Changes to a minibinder against a RusA-like resolvase

Target, a RusA-like resolvase: MIVMQKFVVPGEPVSKARHRVGRRNGRIVTYSDPKMVAAEKAVAAAYRKAAVPGPPLDVPVMLLARFYCETRRRKDLDNLLKLVSDALNGVAYVDDAQVEKIAAEVHRGDPNPRSEVWVIPLADPEPNAEEAAAA

Starting minibinder, 75 residues: QTAEREIKLPGVKRLRIKAVIEGENTTLYVDYELEEDTPENRRSFLRRLGEAFLKAWQKGGVPDVRIEIKRRPNQ

Structure prediction before any mutation:
Amino acid sequence: MIVMQKFVVPGEPVSKARHRVGRRNGRIVTYSDPKMVAAEKAVAAAYRKAAVPGPPLDVPVMLLARFYCETRRRKDLDNLLKLVSDALNGVAYVDDAQVEKIAAEVHRGDPNPRSEVWVIPLADPEPNAEEAAAA
Amino acid sequence: QTAEREIKLPGVKRLRIKAVIEGENTTLYVDYELEEDTPENRRSFLRRLGEAFLKAWQKGGVPDVRIEIKRRPNQ
Repeated sequence: MIVMQKFVVPGEPVSKARHRVGRRNGRIVTYSDPKMVAAEKAVAAAYRKAAVPGPPLDVPVMLLARFYCETRRRKDLDNLLKLVSDALNGVAYVDDAQVEKIAAEVHRGDPNPRSEVWVIPLADPEPNAEEAAAA
Repeated sequence: QTAEREIKLPGVKRLRIKAVIEGENTTLYVDYELEEDTPENRRSFLRRLGEAFLKAWQKGGVPDVRIEIKRRPNQ
């Protein structure tokens, strides 16, 4: 059985920013942004709440997303999508290389900020028992 | 509220779609049986469903729908 359902991440969509860099004792160091970490955890949690229990998908998938931002300030759609895609790696799918199709939209000035996401399998994750026996 | 519909498609012996609406929740139950139930034909069918879903999604048509898809093997 295959289930297609959106999951909803509440709150203002968060972009996957470049790693922060700084200098300490003449060396370049990188810092993790706590806001990005929290946002990725929220994506994974929303997926797990809505998804059928089971291992990550190991088949090709299509990833669809609609981002509703309350701010009218420009946020790059590719950075919004990258945060979601990275957060689902090892959660919805084994490896983000499984994502064969993507469509995404951003809407600005929305009074109900949220992200609506779909992970759609493009092949059967539960092969026929007769087929498995033949292998 | 419920509605049920049978759809004719090439290579598909039977395709039934049942819509169940309970308050704000809509579930589509999709049951399909292929004429020839091979791994290749299963992949082809699921990709066709994915394309149909994407087209509906692009038109704003699938916001709050849960779709449960079940394959019926040939007897």

The site was a sheet of target strands, with hydrophobic residues such as Ile2, Met62, Leu64, Trp118 and Ile120 bordered by charged ones, including Lys6, Glu100 and Lys101. The binder's first helix lay across this surface, while a binder loop paired with the target's N-terminal strand through the backbones of Ile67 and Ile69. All structures and binding effects described here were predicted by computation, not measured in experiments.

The first mutant, G50A, outperformed the starting design in silico. Gly50, in the binder helix, had only grazed target Met62 and Leu122, and alanine added a light touch on target Ile120. The methyl group may have filled a little hydrophobic space, and alanine also favors a helix more than glycine does. This mutant became the current lead, on which further changes were made.

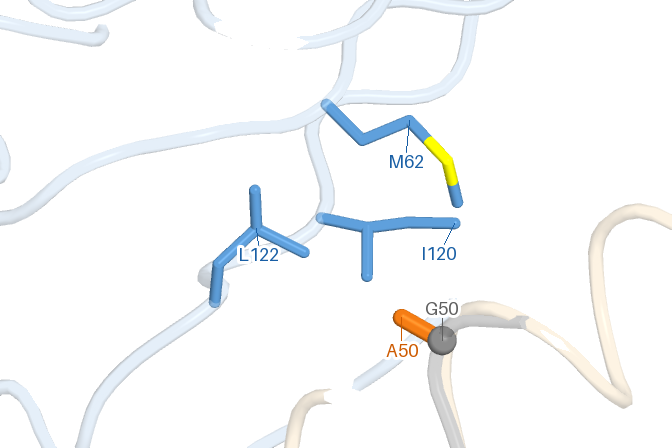
G50A with target Met62, Ile120 and Leu122, showing the old side chain in gray, the new one in orange and target residues in blue. These views use one predicted model apiece and draw its polar contacts as dashes; the text follows the consensus of the predictions, so the two can differ.

R42Q left predicted affinity about the same and was not kept. Binder Arg42, earlier in the helix, had brushed target Asp124 and Pro127, whereas glutamine found no lasting partner. Those glancing contacts apparently contributed little.

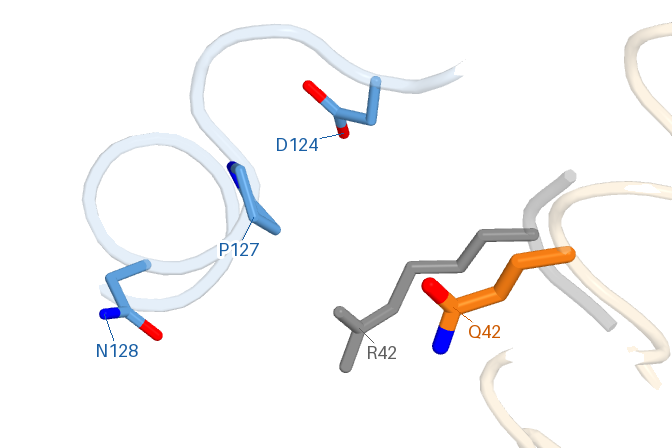
R42Q with target Asp124, Pro127 and Asn128.

With W57I, the modelled interface held level. The binder's helical tryptophan had spread over target Leu64, Ala65, Arg66, Ala103, Ala104, Glu105 and Trp118. Isoleucine retained only the Trp118 packing and a backbone hydrogen bond to target Arg66. The binder also shifted, bringing its Glu24 to target Lys6 and Val8 and its Asn25 to target Ala50, which may have offset the losses. The current lead kept tryptophan.

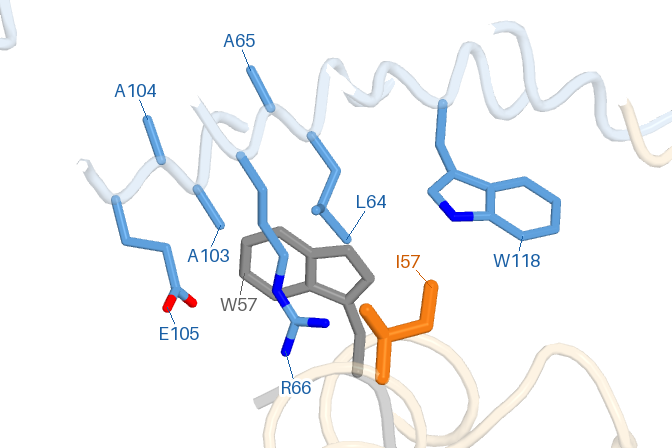
W57I with target Leu64, Arg66, Glu105, Trp118 and neighboring alanines.

Predicted affinity was far lower for E68R. Both glutamate and arginine at this binder loop position lay against target Met1, although the mutant lost a backbone hydrogen bond between binder Pro63 and target Lys6. Charge reversal may have disturbed the loop, but the contacts did not explain so large a drop.

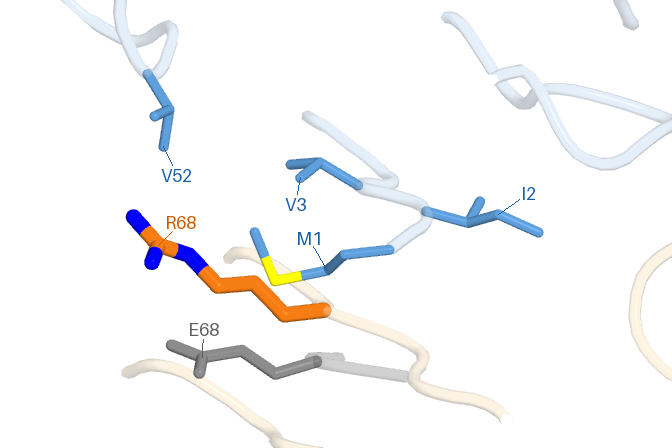
E68R with target Met1, Ile2, Val3 and Val52.

F53R underperformed the current lead in silico. From the binder helix, Phe53 had nestled among target Met4, Leu64, Trp118 and Ile120. Arginine reached only Trp118 and Ile120, and binder Pro63 again lost its bond to target Lys6. A flexible, charged side chain was probably a poor substitute for an aromatic ring on this hydrophobic patch.

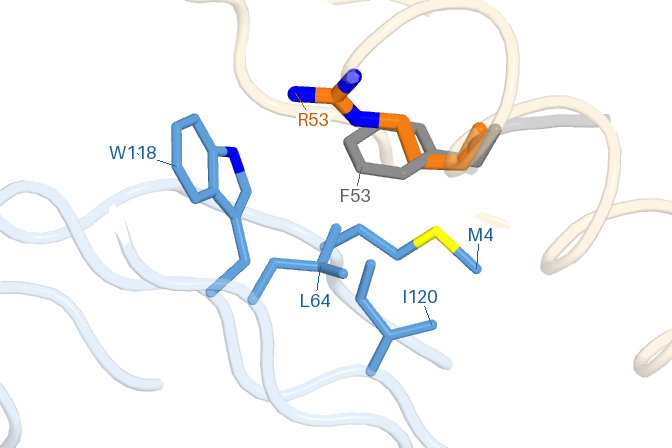
F53R with target Met4, Leu64, Trp118 and Ile120.

With R42W, the modelled interface deteriorated sharply. Tryptophan made more local contact than arginine had, resting on target Ile2 and Asp124 and hydrogen bonding to the latter. However, binder Ile69 lost its packing against target Ile2 and Met4, even as binder Ile67 picked up Met4. The bulky ring may have gained its place at the expense of the loop's fit.

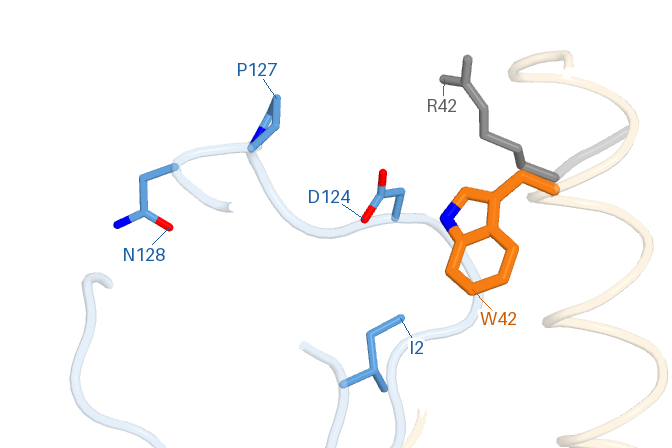
R42W with target Ile2, Asp124, Pro127 and Asn128.

R47W lowered predicted affinity. Arg47 in the binder helix had formed a salt bridge with target Glu100 while leaning on target Leu122. Tryptophan kept the Leu122 contact and reached target Lys101, but the salt bridge disappeared, as did the bond from binder Pro63 to target Lys6. Extra packing seemingly could not repay these polar losses.

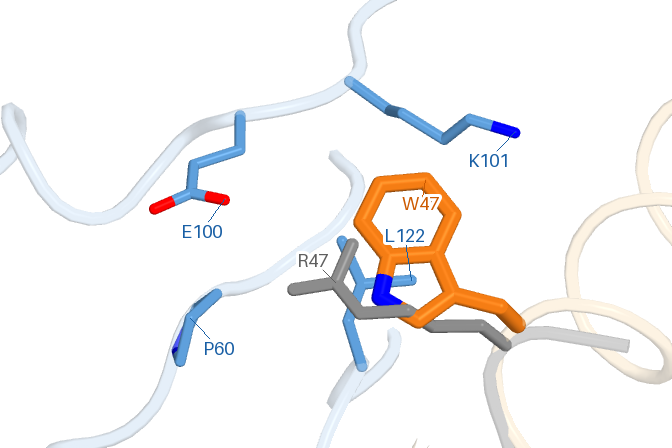
R47W with target Pro60, Glu100, Lys101 and Leu122.

R42Y underperformed by a wide margin in silico. Tyrosine settled against target Asp124, which arginine had only skimmed, but the binder's Pro63 and Glu68 lost their respective contacts with target Lys6 and Met1. Since glutamine was tolerated and both aromatics were costly, ring bulk seemed a likelier cause than loss of charge.

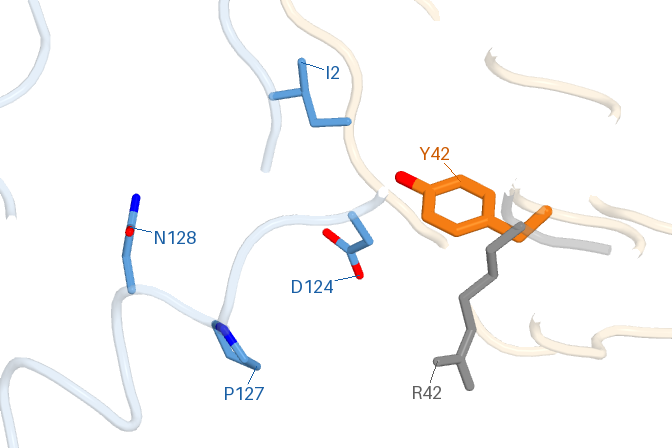
R42Y with target Ile2, Asp124, Pro127 and Asn128.

D64G caused the modelled interface to deteriorate. Asp64 in the binder loop had made a salt bridge with target Lys6, and glycine offered no stable contact in its place. Glycine may also have made the loop more flexible.

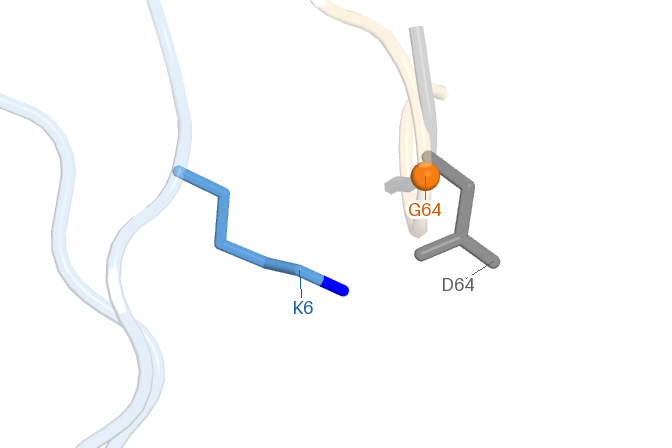
D64G with target Lys6.

D64N performed on a par with the current lead in silico. Asparagine replaced the salt bridge to target Lys6 with a hydrogen bond, and binder Ile67 gained packing on target Met4. Set beside the glycine result, this suggested that a neutral polar partner for the lysine could suffice. The change was not carried forward.

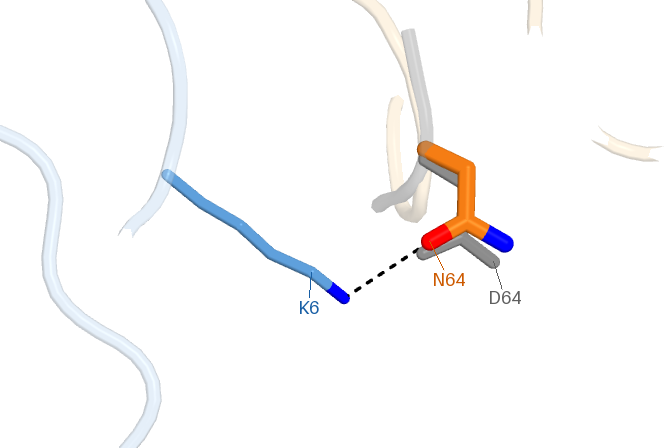
D64N with target Lys6.

For E51H, predicted affinity was essentially unchanged. Glu51 in the binder helix had paired with target Lys101, while histidine made no persistent target contact. That salt bridge appeared dispensable, as ion pairs exposed to water often are.

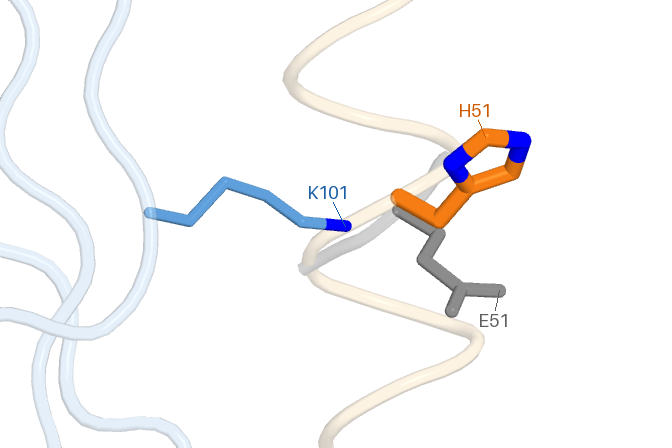
E51H with target Lys101.

I69V neither improved nor worsened the modelled interface appreciably. The shorter valine preserved the binder loop's backbone hydrogen bond with target Ile2 but gave up side-chain packing on target Ile2 and Met4. Binder Leu49 gained contact with Met4, perhaps compensating. Isoleucine stayed in the current lead.

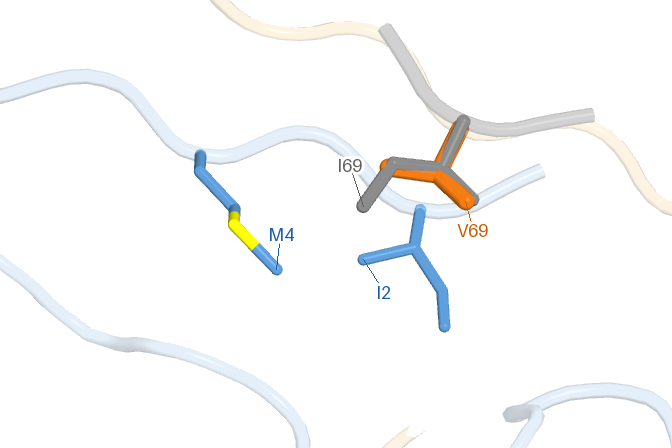
I69V with target Ile2 and Met4.

E51P came out about even in silico, although proline usually strains a helix. The salt bridge to target Lys101 vanished and the binder moved, its Arg47, Leu54 and Trp57 releasing target Leu122, Met62 and Trp118, respectively. New contacts from binder Glu24 and Asn25 around target Val8 and Ala50 may have balanced this.

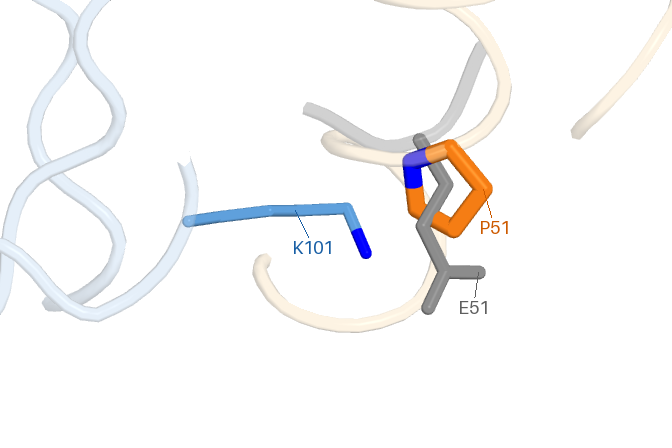
E51P with target Lys101.

E51M made no clear difference to predicted affinity. Methionine lay against target Lys101 in place of the salt bridge, further evidence that binder position 51 did not need a charge. The current lead still carried only G50A.

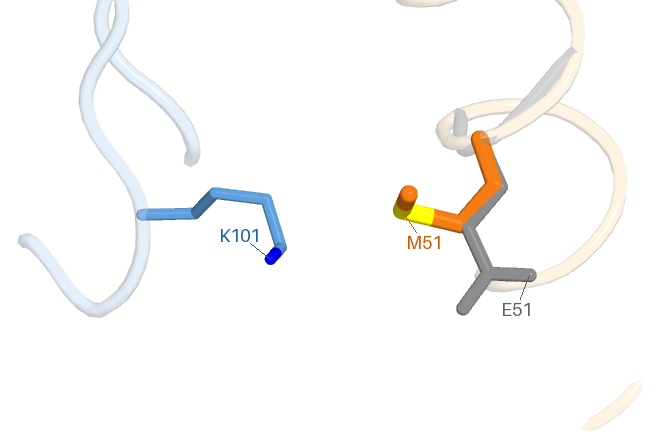
E51M with target Lys101.

With E68A, predicted affinity was much lower. Glutamate had rested on target Met1, whereas alanine only grazed target Met1 and Ile2, and binder Arg66 lost its hydrogen bond to target Gln5. Both replacements of binder Glu68 removed a negative charge and both were very costly, suggesting a role for the carboxylate, though no salt bridge to the target accounted for it.

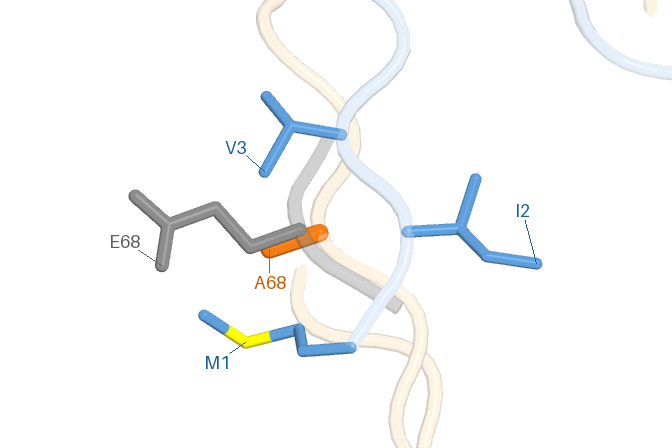
E68A with target Met1, Ile2 and Val3.

P63D improved the modelled interface and became the current lead. Proline in the binder loop had offered target Lys6 a backbone hydrogen bond; aspartate formed a salt bridge with it, taking over from binder Asp64. The binder repositioned so that its Glu24 met target Val8, while its Asn25 hydrogen bonded to the Val8 backbone and touched target Ala50. Binder Trp57 and Arg66 lost packing on target Trp118 and Val3, respectively. Similar Glu24 and Asn25 contacts had brought no net gain in W57I or E51P, so the new charge pair plausibly contributed.

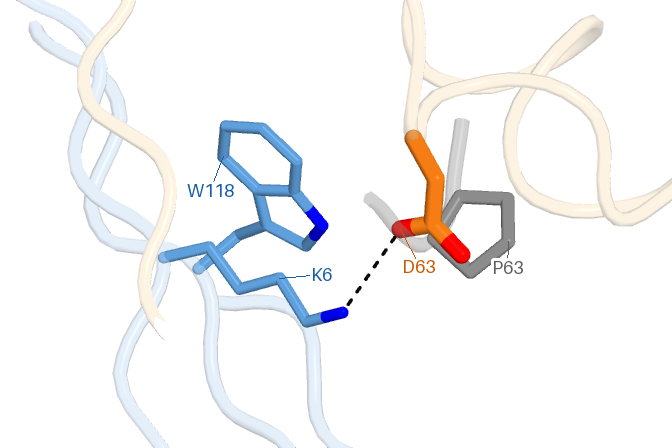
P63D with target Lys6 and Trp118.

K70R roughly matched this new lead in silico and was not adopted. Lys70 in the binder loop had lacked a stable target contact, while arginine reached target Met1. The pose moved again: binder Trp57 regained target Trp118, and binder Asp63 added a backbone hydrogen bond to target Lys6 and a salt bridge to target Arg66. Binder Glu24 and Asn25 lost their hold on target Val8 and Ala50, so gains and losses seemed to cancel.

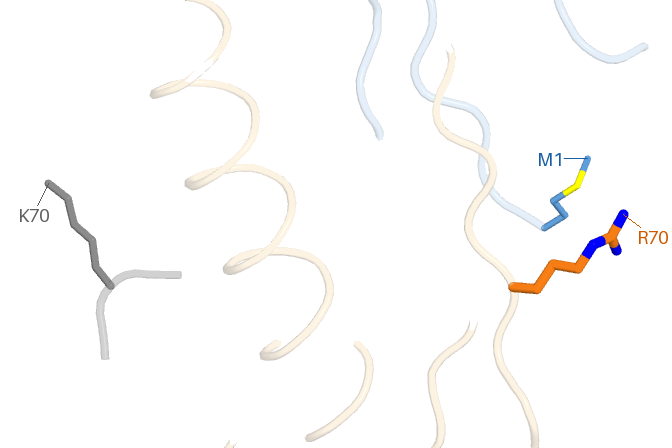
K70R with target Met1, the old binder laid onto the new pose.

The best design overall was G50A/P63D, which far outperformed the start in silico: QTAEREIKLPGVKRLRIKAVIEGENTTLYVDYELEEDTPENRRSFLRRLAEAFLKAWQKGGVDDVRIEIKRRPNQ

Its interface was predicted with confidence. The helix still covered the target sheet, but the binder's third strand now paired with the target's N-terminal strand, a job first done by the loop around binder Ile67 and Ile69. Lessons about that loop came from the earlier arrangement and might not transfer to this one.

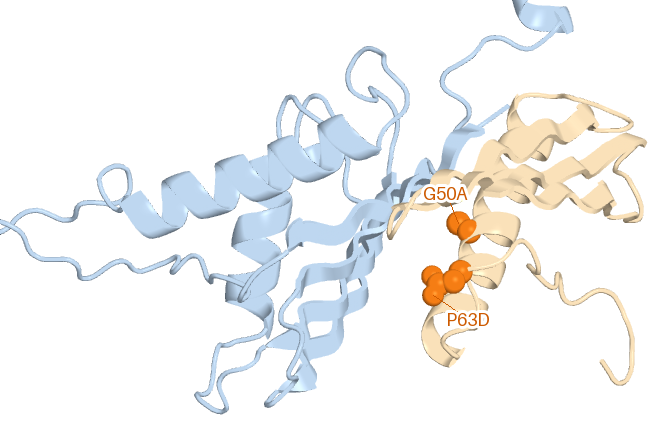
The final complex, with the target in pale blue, the binder in pale orange and the G50A/P63D side chains as orange spheres.

Taken together, the predictions favored a binder that covered the target's hydrophobic sheet and paired backbone to backbone with its N-terminal strand. Binder Leu46, Leu49, Phe53, Leu54 and Trp57 supplied the cover, with alanine preferred over glycine at 50 and isoleucine tolerated at 57. Binder Thr26, Leu28 and Val30 supplied the pairing, with target Lys6, Met4 and Ile2. Around this core, the models favored binder Arg47 opposite target Glu100 and an acidic or polar partner for target Lys6, best provided with aspartate at binder position 63, while position 51 was permissive. The binder changes they disfavored were aromatic bulk at 42, tryptophan at 47, arginine at 53 and, at least in the earlier arrangement, glycine at 64 or the loss of Glu68.